Student: The target is an RNA polymerase sigma-70 factor (ECF subfamily) from unclassified Aminobacter.

Target sequence: MEEIEDANLVLARNGDRSAFARLVEMHYEMFFRVAHRHLGNRADAEDVAQEVCVRLGRSIRTFRGECSLASWLYRLVINAACDHQRKAMRGRQLSEAVSAEHTISAGQNSDGDDEAADRLWEAVRMLPDKTRQAVVLVYSEGLSHLKAAEALECSETTVSWHIHDAKKKLRVLLAEPESATYAR

Starting binder: DELLKRIKAAAKRSLDEFIKLVEEYLAEEEDKAFAENLNKVVDEIAKNRKSKDAKIAIKLLIDILDDEDDE

Predicted starting complex, target first:
Amino acid sequence: MEEIEDANLVLARNGDRSAFARLVEMHYEMFFRVAHRHLGNRADAEDVAQEVCVRLGRSIRTFRGECSLASWLYRLVINAACDHQRKAMRGRQLSEAVSAEHTISAGQNSDGDDEAADRLWEAVRMLPDKTRQAVVLVYSEGLSHLKAAEALECSETTVSWHIHDAKKKLRVLLAEPESATYAR
Amino acid sequence: DELLKRIKAAAKRSLDEFIKLVEEYLAEEEDKAFAENLNKVVDEIAKNRKSKDAKIAIKLLIDILDDEDDE
């Protein structure tokens, strides 16, 4: 897999559209999964995954191997998800009447997830941005703290701090009634 | 402490045993809202036991239960 990924990367950087399509195919599920962990609904996650593909096509030629391809791809997904979230948060802050649209969307489960541990992931989405990003990479994506730090462009110690902080906050969030989780 | 060690071992070996031990652990939990909410998580893990989501949730759940003194 790593050898095939390396060959497709070289070809895609040189403009080979079939190799680019294979790279996208290899990673699209990850784009969607990471976006869904951040956003909490299927439609937004699909939009972000598509945006990642566009960004990848524009920037693949500028990737110089300063980090692993995987870390670079996680960064693209996280940045696209954060951009999407900030648009939603700005709209909510400008009008509380409009915030009902996001609350309804955020409160409804995606049809595809079947609520496997949905309460847990709703709590994760309430974490501060950097802490949530660390949790998603370490637990949902199974990265070591070192690899998550590479993707997040921070120290391994910073990731470990975020994970420790997340566990404490999750215990508090999980102790609250469901309506209290939305107040933040 | 001894029950948490058994929970960790069961997570690698038998989901049915993991579920039983976590429910036993939560029955003694003083924070009833925490116990109720986590039992709901455990129930969803049991319904979707073969999914990748369930396996990920198991790992995070164990670490939340075990966090207070392990760093």

All structures and binding outcomes here are computed, not measured.

How does the binder fare with A33→L + I56→M + I64→P + E68→M?

Tutor: It is far inferior by the score. Originally, I56 rests against target W121 and S140, I64 against L170 and R171, and E68 forms a salt bridge with R171. The candidate has no reliable predicted placement. Proline may disturb helix 4, but the four effects cannot be separated.

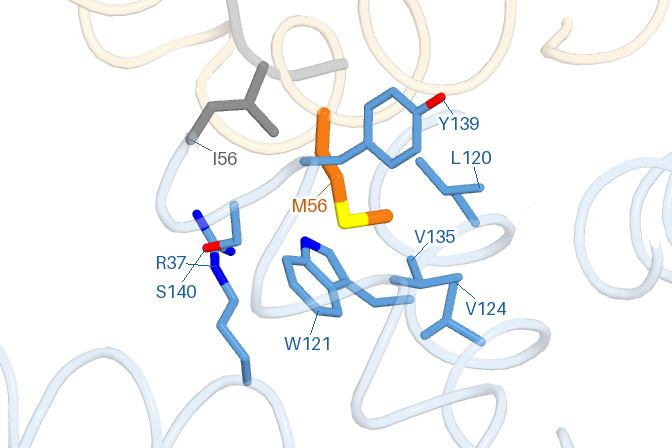
I56→M near target W121 and S140, with the old side chain gray, the new one orange and target residues blue. Throughout, dashed lines are the polar contacts of just the one model drawn; some don't hold up in repeat predictions, and the text doesn't count them.

Student: What about K59→R in helix 4?

Tutor: The score is essentially unchanged. Arginine keeps the positive charge and the contact with target Y139. It adds a hydrogen bond to the target's V138 backbone, without evident benefit.

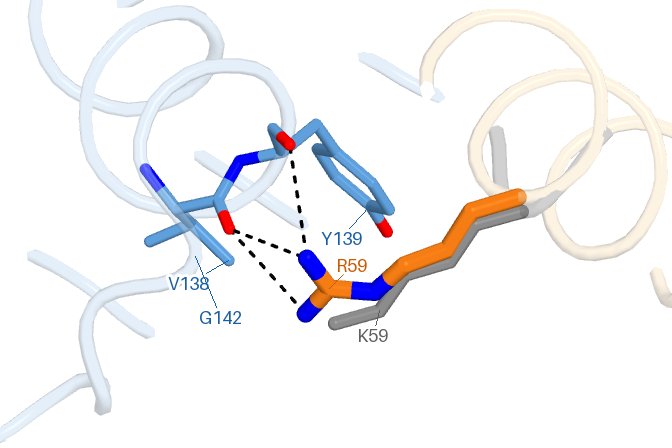
K59→R beside target V138, Y139 and G142.

Student: And E71→Q, at the binder's tail?

Tutor: It ties with the baseline. Neither residue holds a lasting contact with the target, which may be why removing the charge matters little.

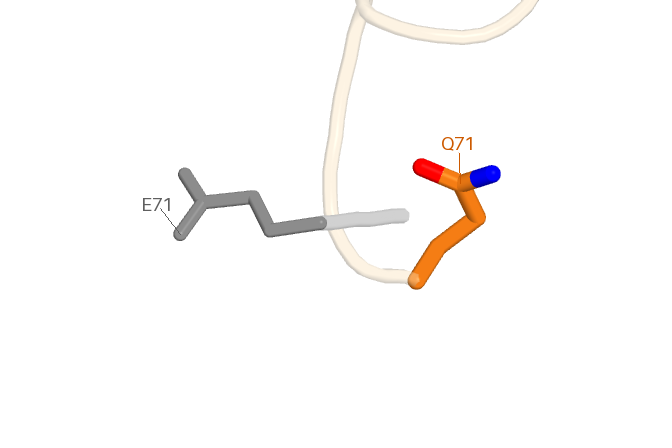
E71→Q, with the old binder laid onto the new pose and no target residue close enough to draw.

Student: What does L38→V do in helix 3?

Tutor: It is superior by the score and becomes the baseline. Leucine lies against target L174, whereas the shorter valine only grazes it. The contacts don't explain the gain.

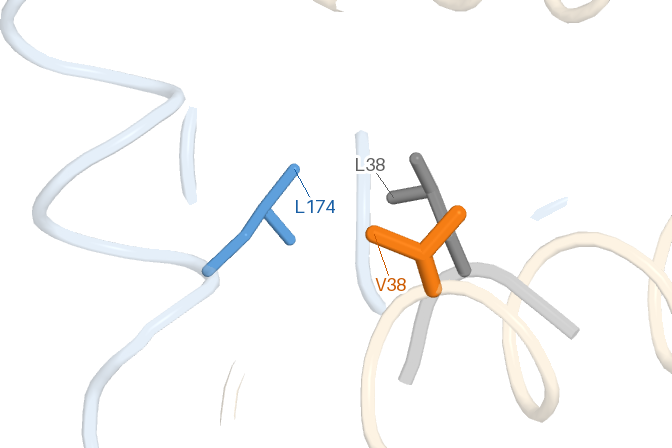
L38→V next to target L174.

Student: How about F34→G in the same helix?

Tutor: By the score, that is far inferior. The phenylalanine ring covers target R171, L174 and A175, and without it no dependable pose emerges. Glycine probably costs both nonpolar packing and helix stability.

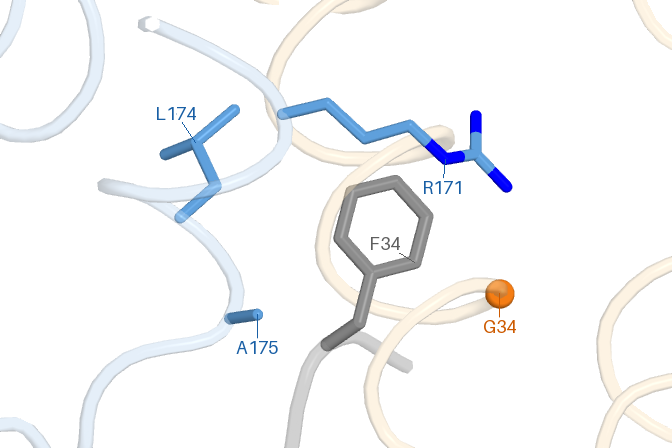
F34→G laid onto the earlier pose, with target R171, L174 and A175.

Student: What comes of N37→G + R49→P + A57→T + E68→A?

Tutor: This candidate is superior by the score, so all four carry forward. In helix 4, T57 packs against target L120 and hydrogen-bonds to W121, where alanine had only glancing contacts. Binder G37 gives up asparagine's hydrogen bonds to the target backbone at L174 and E176, A68 loses a faint touch on R171, and loop position 49 stays clear. Threonine's combination of methyl and hydroxyl may suit its site, though its contribution isn't isolated.

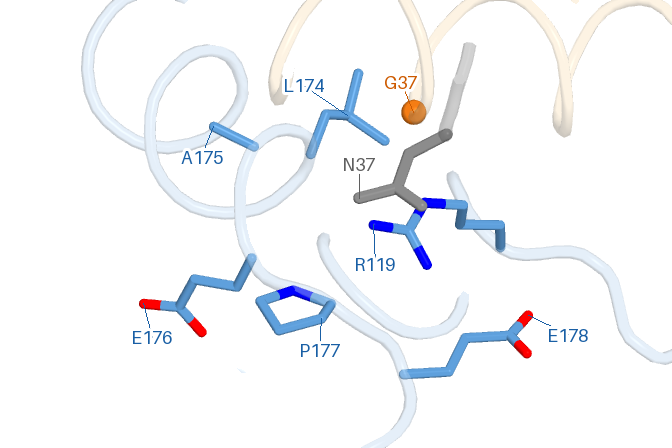
N37→G near target R119 and the stretch from L174 to E178.

Student: And A54→V + I56→A + D67→Y + E71→Q?

Tutor: Superior by the score, making this the new baseline. D67 only brushes target R171, while Y67 lies against H164, K167, K168 and R171. An aromatic ring suits the long carbon stems and positive ends of lysine and arginine. Meanwhile, A56 loosens the packing on target W121 and S140, and V54 and Q71 make no stable contact. Tyrosine is the plausible contributor, but credit belongs to the set.

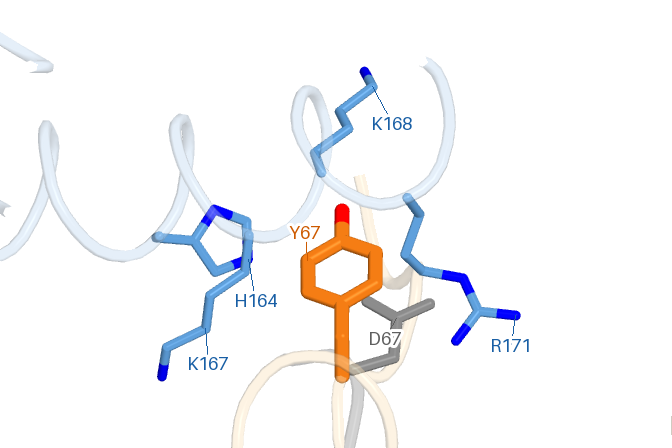
D67→Y among target H164, K167, K168 and R171.

Student: What happens with D53→E + A56→P + L60→R + D63→V, all in helix 4?

Tutor: The result is far inferior by the score, and the binder docks elsewhere. In the baseline, D53 pairs with target R37, L60 nestles among L120, W121, Y139 and L170, and D63 hydrogen-bonds to Y139. Now R60 pairs with target E25, and V63 sits by F20, Q50, C53 and V54. A charge in a nonpolar site and a proline within the helix could each disfavor the original pose.

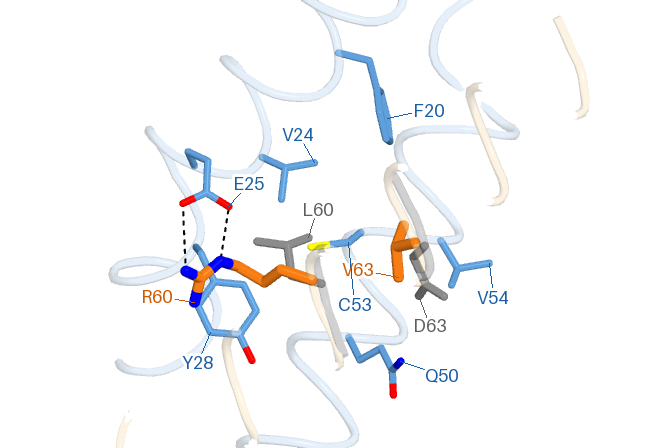
L60→R + D63→V, with the old binder laid onto the new pose, near target F20, V24, E25, Y28, Q50, C53 and V54.

Student: What about E23→R in helix 2?

Tutor: It comes out superior by the score and joins the baseline. Neither side chain engages the target. Elsewhere, binder F34 regains target A175 and binder K40 leaves the like-charged R119, although binder E44 approaches the like-charged E178. Any benefit is presumably indirect.

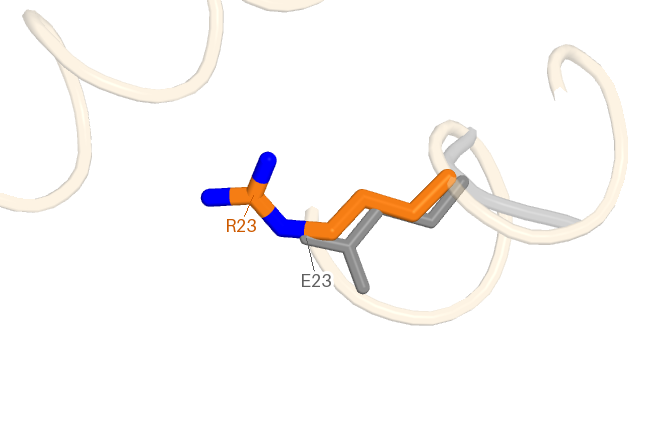
E23→R, with no target residue close enough to draw.

Student: How does D31→E + K52→L + D53→E + L60→M compare?

Tutor: It is inferior by the score. In the binder's loop, E31 loses aspartate's salt bridge to target R171, and L52 drops a faint contact with target E29. E53 keeps the bridge to target R37, while M60 extends to V124 and V135. That wider reach isn't enough to rescue the combination.

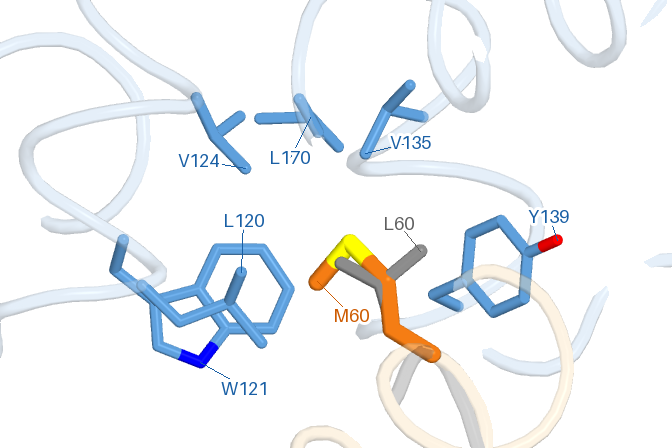
L60→M among target L120, W121, V124, V135, Y139 and L170.

Student: And E44→L in helix 3?

Tutor: The score stays about level, so the baseline stands. Glutamate lies along target A117, D118 and R119 and hydrogen-bonds to the R119 backbone, but sits near the negative E178. Leucine touches A116 and D118, shedding both the bond and the repulsion, which may cancel out.

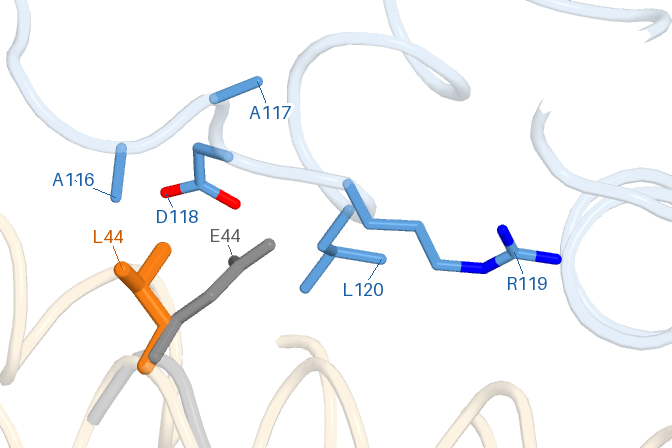
E44→L along target residues A116 to L120.

Student: What of F34→Y + G37→L + D53→W + I64→W?

Tutor: That candidate is far inferior by the score, with no trustworthy pose. The baseline's F34 and I64 both meet target L174, G37 skims it, and D53 pairs with target R37. Enlarging all four may crowd the interface, and tryptophan cannot keep the salt bridge.

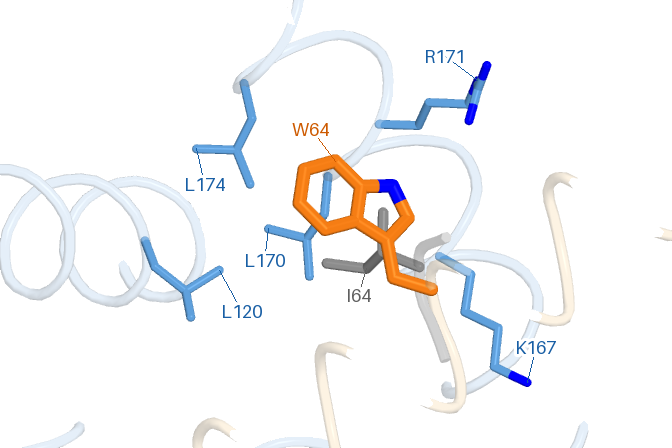
I64→W near target L120, K167, L170, R171 and L174.

Student: What does I64→P do alone?

Tutor: It is far inferior by the score. Isoleucine packs against target L170 and L174. Proline keeps L170 but trades L174 for R171, including a backbone hydrogen bond, while binder D31 loses its bridge to R171. Lacking an amide hydrogen, proline probably weakens helix 4, which could also contribute to the first candidate's result.

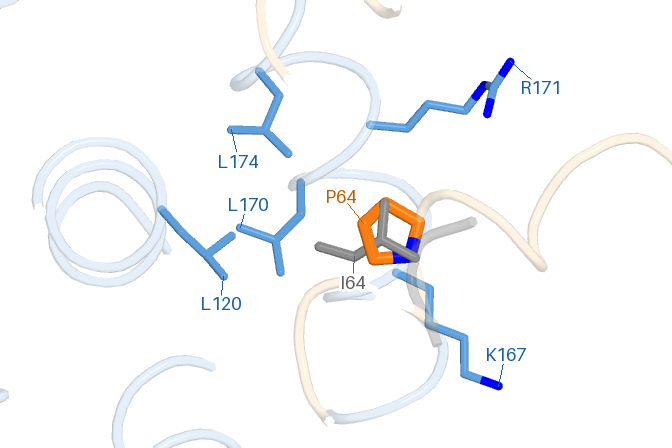
I64→P near target L120, K167, L170, R171 and L174.

Student: And D31→E by itself?

Tutor: The score marks it inferior. The salt bridge to target R171 disappears, as does binder K40's bridge to target E178. The charge is the same, so the extra methylene apparently spoils the geometry. This may account for part of the earlier decline involving E31.

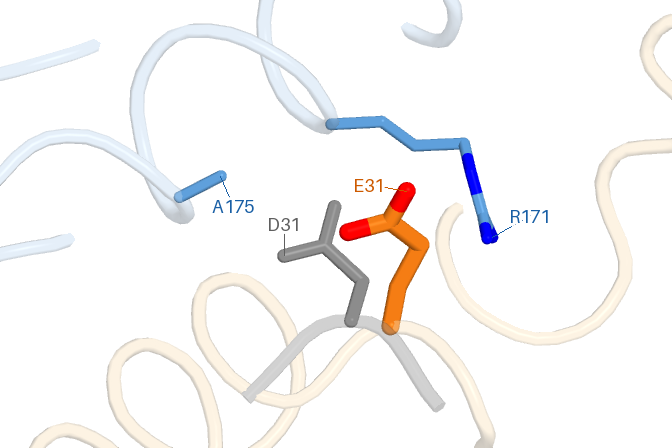
D31→E beside target R171 and A175.

Student: How about K40→Y + A56→F + L60→M + Y67→T?

Tutor: By the score, it is far inferior. Y40 replaces the salt bridge to target E178 with a hydrogen bond, F56 settles against Y139 and S140, and M60 gains V124 and V135 but loses L170. T67 scarcely reaches target K167, abandoning tyrosine's broad patch. That loss is a likely factor, though it isn't tested alone.

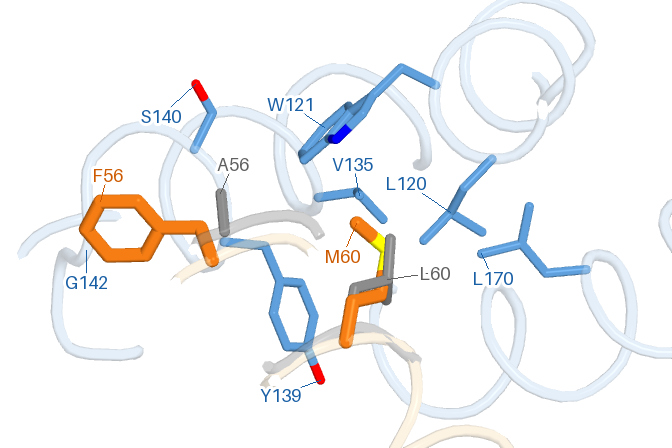
L60→M + A56→F near target L120, W121, V135, Y139, S140 and L170.

Student: And F34→I + V38→M + L60→M + D63→V?

Tutor: This is far inferior by the score too. I34 retains only target R171, M38 loses touch with L174, M60 keeps just L120 and Y139, and V63 cannot hydrogen-bond to Y139. Thinner packing on both helices probably contributes. Methionine at 60 appears only in combinations, so its own effect remains uncertain.

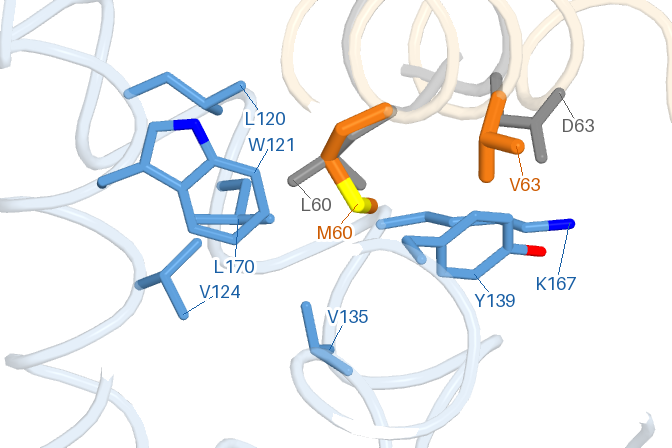
L60→M + D63→V near target L120, W121, Y139, K167 and L170.

Student: Which design is best overall?

Tutor: The baseline reached with E23→R, which is far superior to the start by the score and has a confidently predicted interface. It carries E23→R + N37→G + L38→V + R49→P + A54→V + I56→A + A57→T + D67→Y + E68→A + E71→Q.

Final binder: DELLKRIKAAAKRSLDEFIKLVREYLAEEEDKAFAEGVNKVVDEIAKNPKSKDVKATIKLLIDILDYADDQ

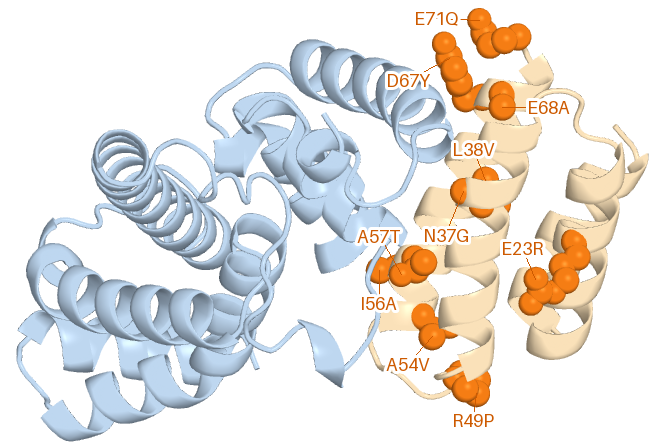
The whole final complex, with the target pale blue, the binder pale orange and side chains that differ from the start as orange spheres.

Student: So what does this target want from a binder?

Tutor: The predictions favor a nonpolar center presented by helices 3 and 4: phenylalanine at 34 over target R171, L174 and A175, valine at 41 against R119 and L120, leucine at 60 among L120, W121, Y139 and L170, and isoleucine at 64 against L170 and L174. Valine beats leucine at 38.

Around that center, the favored design offers acidic E29 and D31 to target R171, D53 to target R37, and basic K40 to target E178. Binder T57 and D63 hydrogen-bond to target W121 and Y139, and aromatic Y67 covers the basic patch around target K167. Of these surrounding positions, only 31 is tested alone. Positions 44 and 59 tolerate the alternatives tried.

The predictions argue against glycine at 34, proline at 64 and glutamate at 31. Less certainly, since the evidence comes from combinations, they disfavor a charge at 60, losing the ring at 67, and added bulk around target L174.